Nanobody substitutions against peptide methionine sulfoxide reductase

One leucine on a strand of our target, peptide methionine sulfoxide reductase from Alphaproteobacteria, offers a binder both a backbone to hydrogen-bond with and a greasy side chain to lean on. Our binder is a nanobody, numbered sequentially rather than by an antibody scheme. Every structure and change in binding here is computed, not measured.

Target: MSDRVEAFLAGLGRLPKGYSEGNHAGRRYGVTLAGSGDGRRRWLYAEELGGSGRISCNIYLDREGKALLRPCEMPLDKVIDFVLGFRAG

Starting nanobody: EVQLVESGGGLVQPGRSLTLSCAASGFTISTNVMGWYRQAPGKQRELVALIAADFTMYADSVKGRFTISRDNAKNSIYLQMNSLRPEDTALYYCAKLGYRVTAEIVLTAKYWGQGTQVTVSS

The predicted pose of the binder on its target:
């Protein structure tokens, strides 16, 4: 689990800003890494093209000096596995 | 031994710019989460910006004005501060962040530098 967090964060850095398409586990996804105009939050959202796969994760800085990456109604491992295995293009 | 040494602070007028630097030793910044924090008099230390590989985030109060960057060859991170305001006055710290994993990932500072003072006033 924790050995993969640094790879996950690096993987987030590899994602193009805004919308992109690519492959994960042999399936095609549309992926958005976006933020609010004022920079308060960012989110990762992915949807399988022609299927039902979904990824959703909020990313924000709190007032106590913590940065949080919080999945939306799904296990954290699902989000990590997606980012580690997604290839844009 | 982890060491973080900040520099580049000073007294500047509102609207001006400063660049802070942080030299790291005892670890490689390219494979770690790094951040800038600040603490104004009478306030708690707050995260200003973080960087992990090419992933960056900023506090709302500095978004669009501050930019975190790194130079892996110099094992250093930087904070470019533009359009400085009096409320940016604080002691600025470089930090190496750790993380905790539960249902979410939480990043918090683990090691700190000594800090460099930034004062913005007329």
């Amino acid at each position: 689990m924790s050995d993969r967090v640094e790879a996950f964060l690096a993987g987030l850095g590899r994602l193009p800003k805004g919308y992109s398409e690519g492959n994960h586990a042999g399936r095609r996804y549309g992926v958005t890494l976006a933020g609010s105009g004022d920079g308060r939050r960012r989110w990762l959202y992915a949807e399988e093209l022609g299927g039902s796969g979904r990824i959703s994760c909020n990313i924000y800085l709190d007032r106590e000096g913590k940065a949080l990456l919080r999945p939306c109604e799904m296990p954290l491992d699902k989000v990590i596995d997606f980012v580690l295995g997604f290839r844009a293009g | 031994e982890v060491q973080l040494v900040e520099s580049g602070g000073g007294l500047v007028q509102p609207g001006r710019s400063l660049t802070l630097s942080c030299a790291a030793s005892g670890f490689t910044i390219s494979t770690n989460v790094m951040g800038w924090y600040r603490q104004a008099p009478g306030k708690q230390r707050e995260l200003v910006a973080l960087i992990a590989a090419d992933f960056t985030m900023y506090a709302d109060s500095v978004k669009g004005r501050f930019t975190i960057s790194r130079d892996n060859a110099k094992n250093s991170i930087y904070l470019q501060m533009n359009s400085l305001r009096p409320e940016d006055t604080a002691l600025y710290y470089c930090a190496k962040l750790g993380y905790r994993v539960t249902a979410e990932i939480v990043l918090t500072a683990k090691y700190w530098g000594q800090g460099t003072q930034v004062t913005v006033s007329s």

That leucine is the target's L69. The nanobody's CDR3 loop pairs with its strand, while CDR2 lies against the target helix carrying L9 and reaches the strand residues R42 and L61. Each round is compared with the baseline, the best design so far.

Is I105->L, in CDR3, predicted to strengthen or weaken binding?

Result: Neither; predicted binding stays about the same, and the baseline stands. Leucine keeps the backbone hydrogen bond to the target's L69 and the packing against V5, F8 and L69, losing only L76. This hydrophobic patch seems to accept either isomer.

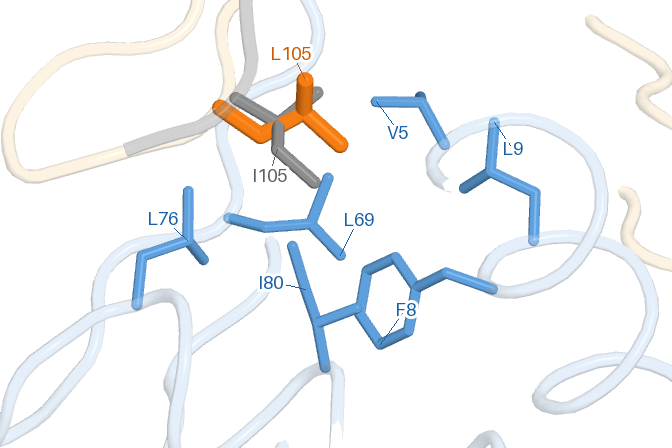
I105->L beside target V5, F8, L69 and L76, with the old side chain gray, the new one orange and target residues blue. Dashes in these pictures mark polar contacts in a single prediction; a bond that most other predictions lack is treated as absent in the text.

Now A53->F + I105->W: good idea or bad idea for binding?

Result: Bad idea; predicted binding drops sharply. CDR2's A53 rests on the target's A10 and I105 fills the hydrophobic patch, but the variant cannot be placed reliably. Crowding by the larger rings is plausible, though neither can be singled out.

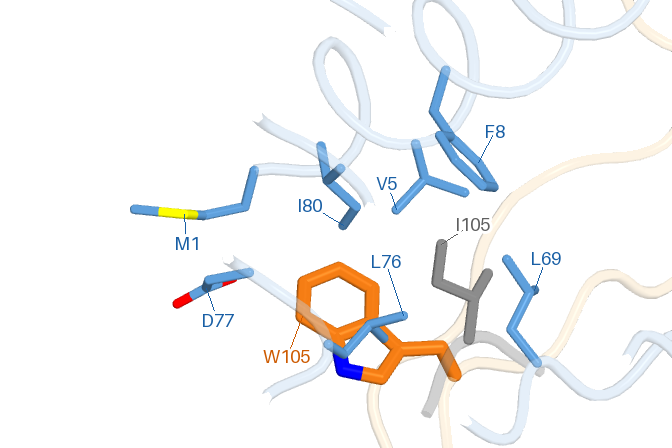
I105->W with target V5, F8, L69 and L76.

Would you expect Y58->R, in CDR2, to improve or spoil binding?

Result: It is predicted to do neither, so tyrosine stays. Both side chains only graze the target's G39 and L61, which may be why such different chemistry matters so little.

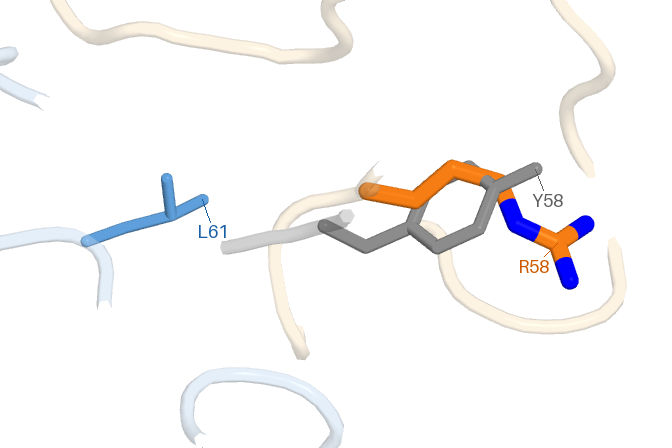
Y58->R with target L61.

What does V33->I, in CDR1, do to affinity?

Result: It raises predicted affinity, and I33 enters the baseline. Valine hardly reaches the target's L9, whereas isoleucine, one carbon larger, packs against it, probably filling a hydrophobic gap. The binder's L107 also gains contact with the target's L69.

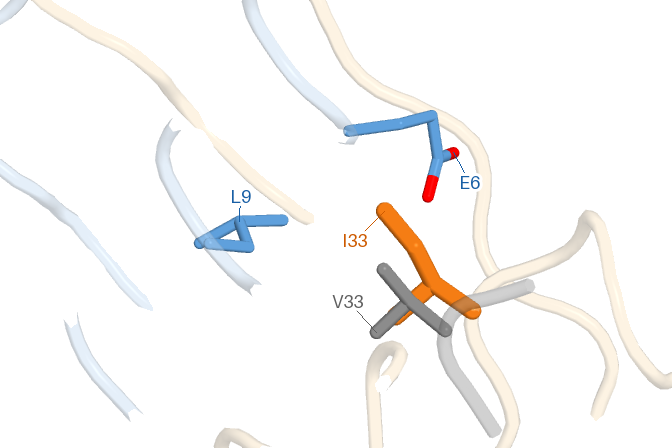
V33->I with target E6 and L9.

Is F55->Y, in CDR2, predicted to strengthen or weaken binding?

Result: Predicted to weaken it. The ring still meets the target's L9 and L12, adding contact with G13 and a hydrogen bond to R42, while the binder's L107 loses the target's L69. Perhaps the new bond does not repay the cost of taking a hydroxyl out of water.

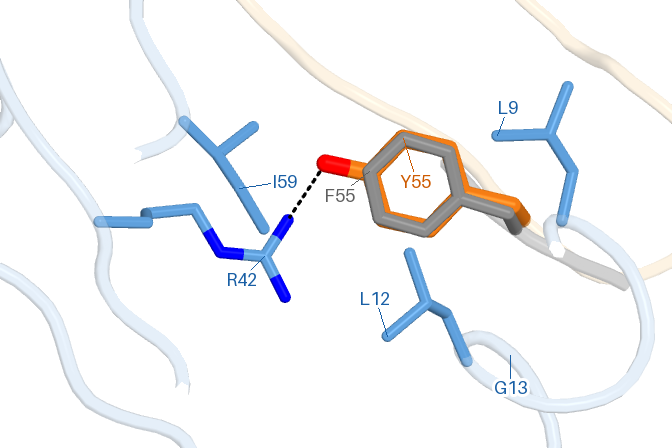
F55->Y with target L9, L12, G13 and R42.

Take Y58->A + L107->I: good idea or bad?

Result: Good idea; predicted affinity rises, and both are carried forward. Position 58 remains peripheral. In CDR3, I107 keeps the backbone bond and packing with the target's A67 but loses L69. The binder's F55 gains the target's G13, and its T56 loses a backbone bond to the target's R42. These contacts do not explain the gain, and neither substitution can claim it alone.

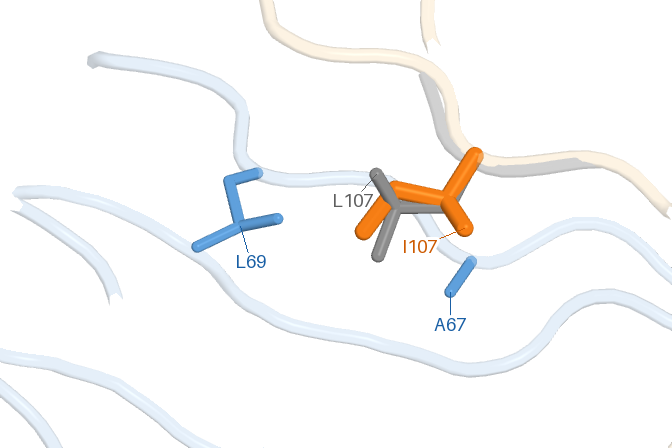
L107->I with target A67 and L69.

Can you tell me whether I105->N is likely to improve or spoil binding?

Result: It is predicted to spoil it badly. Asparagine keeps the backbone pairing with the target's L69 and adds a hydrogen bond there, but lets go of V5 and F8. Among other shifts, the binder's Y99 loses its bond to the target's S2. Since leucine is tolerated, the likely trouble is a polar amide in a greasy patch.

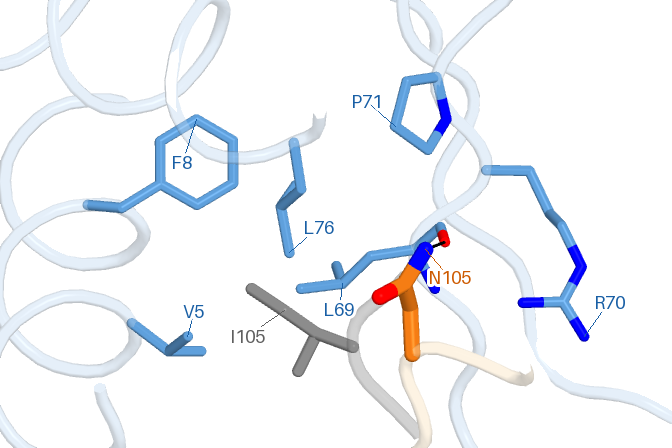
I105->N with target V5, F8, L69 and L76.

What happens to affinity with T31->N, in CDR1?

Result: Predicted affinity hardly moves, and the baseline stands. Either residue merely brushes the target's E6, suggesting a position at the rim. The binder's T56 regains its bond to the target's R42 without evident benefit.

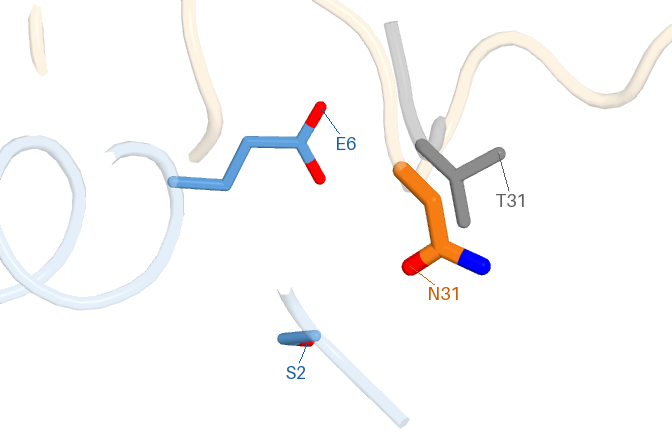
T31->N with target S2 and E6.

Should M57->L + A103->D strengthen or weaken binding?

Result: Neither; predicted binding holds steady, and the pair is not kept. In CDR2, leucine retains methionine's contacts with the target's R42, I59 and L61, giving up Y60. CDR3's position 103 skims the target's P71 and L76 before and after. Both substitutions look tolerated, although opposing effects could cancel.

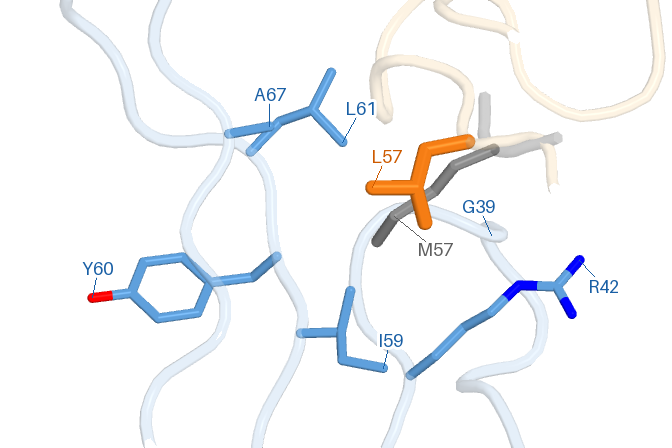
M57->L with target R42, I59, Y60 and L61.

How about L50->R + A59->F, both in CDR2: good idea or bad?

Result: Bad idea; modelled binding falls steeply. Phenylalanine packs against the target's L61, which alanine hardly reaches, while arginine, like leucine, makes only glancing contact. The binder's Y37 loses its hydrogen bond to the target's G65, and binder residues D54 and M57 lose the target's G13 and I59, respectively. Added bulk or charge may unseat the surrounding interface.

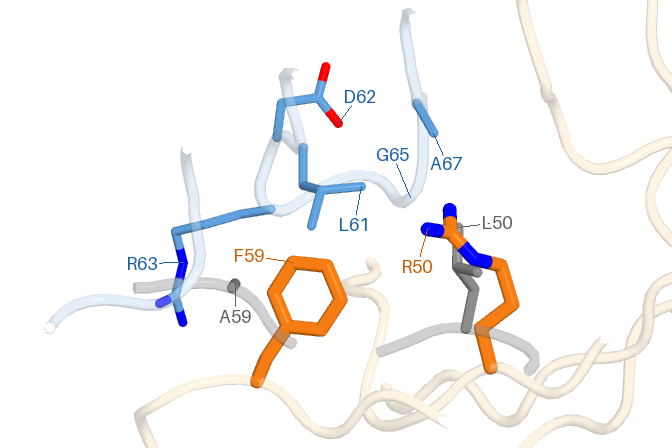
L50->R + A59->F with target L61, G65 and A67.

Would you say V106->I + I107->D, in CDR3, improves or spoils binding?

Result: It is predicted to spoil it severely. In the baseline, V106 lies lightly along the target's strand and I107 grips the target's A67; the variant yields no trustworthy arrangement. A charge at the nonpolar contact of 107 is the likelier culprit, but the pair cannot prove it.

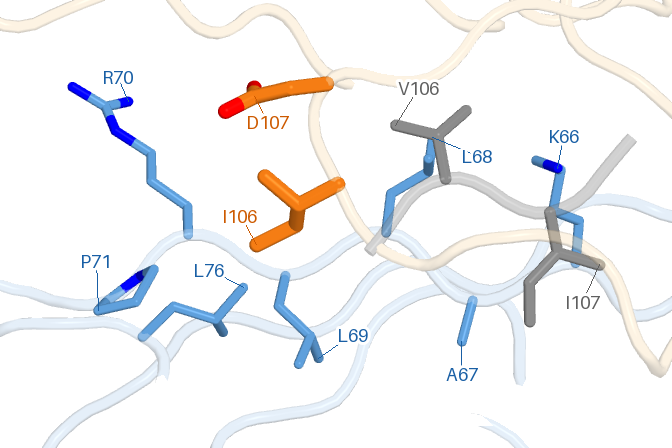
V106->I + I107->D with target K66, A67, L68 and L69.

What does F55->M + Y99->H do to affinity?

Result: It reduces predicted affinity. Methionine keeps the target's L9 and G13 but misses L12. In CDR3, histidine still lies against the target's S2 and V5 but lacks tyrosine's hydrogen bond to the S2 backbone. Either loss could be responsible.

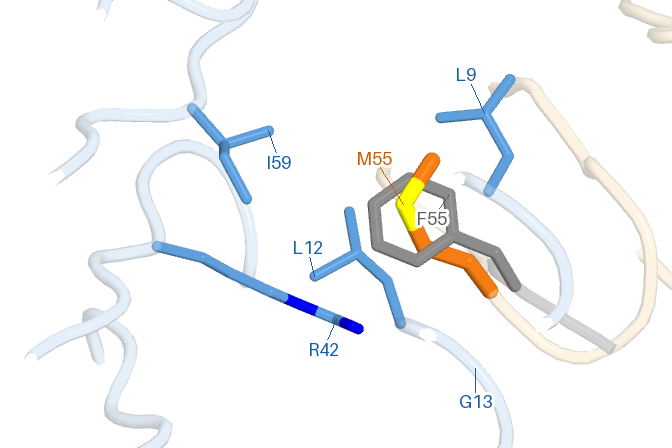
F55->M with target L9, L12 and G13.

Is D54->G, in CDR2, predicted to strengthen or weaken binding?

Result: Predicted to weaken it. Aspartate rests on the target's G13, which glycine scarcely meets. The binder's A52 also loses the target's L9, and its F55 loses the target's L12 and G13. Despite gains at binder positions 56 and 57, a flexible glycine may loosen the loop's fit to the helix.

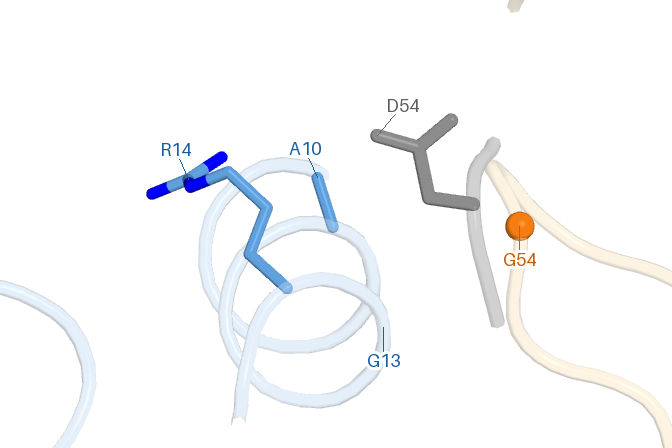
D54->G with target A10, G13 and R14.

And A103->T: good idea or bad?

Result: Good idea; predicted affinity rises, and T103 joins the baseline. Like alanine, threonine only skims the target's P71 and L76, so direct contacts do not explain the gain. The effect may be indirect: the binder's F55 gains the target's I59 and its T56 bonds to the target's R42 again, though its D60 leaves the target's G39.

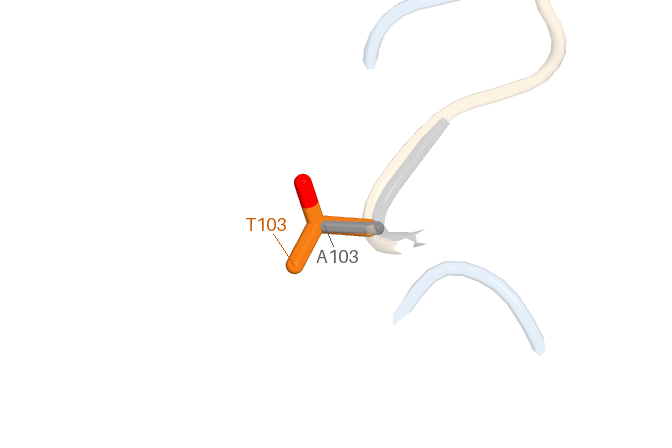
A103->T, with no target residue close enough to be drawn.

Do you expect T56->E + I107->F to improve or spoil binding?

Result: It is predicted to spoil it greatly. In CDR2, glutamate loses threonine's backbone bond to the target's R42 and hardly meets that arginine, despite the opposite charge. Phenylalanine keeps the contacts with the target's A67 and L69 and adds L9. Earlier baselines manage without the R42 bond, so its loss seems insufficient, and the contacts leave so large a drop unexplained.

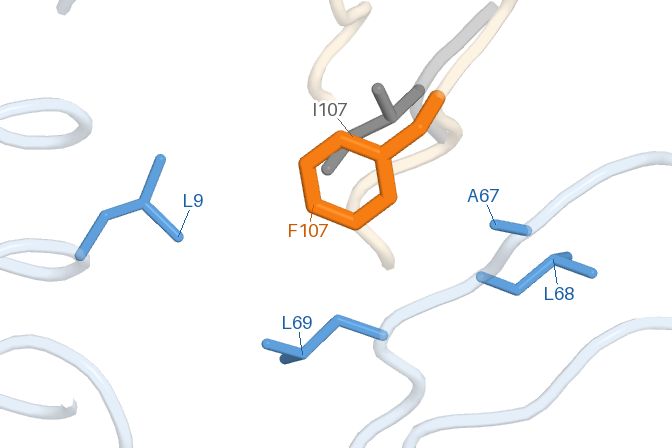
I107->F with target L9, A67 and L69.

What does I33->V do to affinity?

Result: It lowers predicted affinity. Valine falls short of packing against the target's L9, and the binder's F55 loses the target's I59. This agrees with the earlier comparison at position 33, now in a different background.

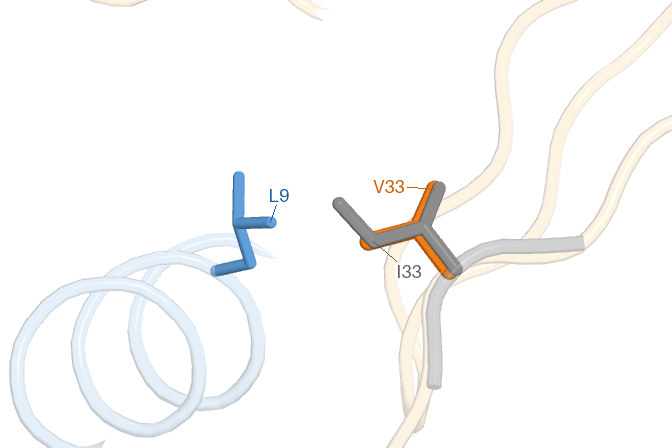
I33->V with target L9.

Is M57->Y predicted to strengthen or weaken binding?

Result: Predicted to weaken it greatly. Methionine lies across the target's R42, I59, Y60 and L61, while tyrosine retains only R42 and L61. A rigid ring probably cannot settle where methionine, and apparently leucine, can.

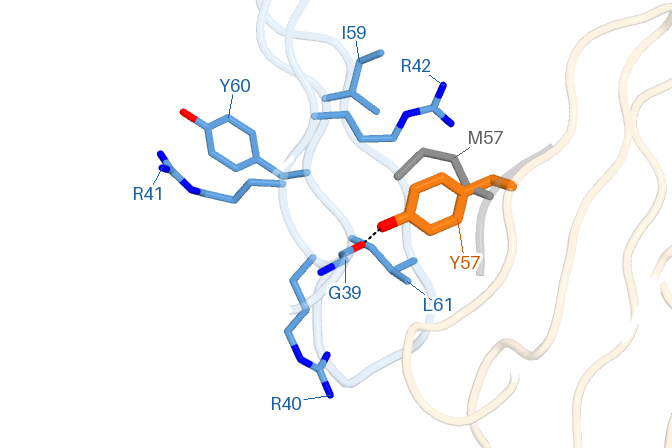
M57->Y with target R42, I59, Y60 and L61.

The best design in the series carries V33->I + Y58->A + A103->T + L107->I, and its predicted binding is far better than the start's.

Final nanobody: EVQLVESGGGLVQPGRSLTLSCAASGFTISTNIMGWYRQAPGKQRELVALIAADFTMAADSVKGRFTISRDNAKNSIYLQMNSLRPEDTALYYCAKLGYRVTTEIVITAKYWGQGTQVTVSS

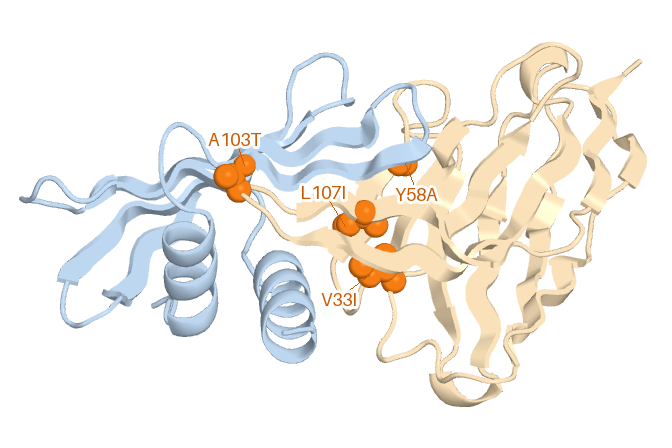
The final complex, with the target pale blue, the binder pale orange and side chains that differ from the start as orange spheres.

So what does this target want? The predictions favor a CDR3 whose backbone pairs with the target's A67 and L69, with medium-sized aliphatic side chains: isoleucine or leucine at 105 and isoleucine at 107, the latter favored together with alanine at 58. Against the target's helix, they favor binder isoleucine at 33, phenylalanine at 55 and aspartate over glycine at 54. Binder position 57 suits methionine, or probably leucine, reaching the target's I59 and L61. Threonine is favored at 103 for unclear reasons, while 31 and 58 appear tolerant.

The predictions argue against a polar side chain at binder position 105 and tyrosine at 55 or 57. Less certainly, since these come in pairs, they discourage large rings at 53, 59, 105 and 107, new charges at 50, 56 and 107, and histidine at 99. Throughout, they tend to favor a snug hydrophobic fit over an extra hydrogen bond.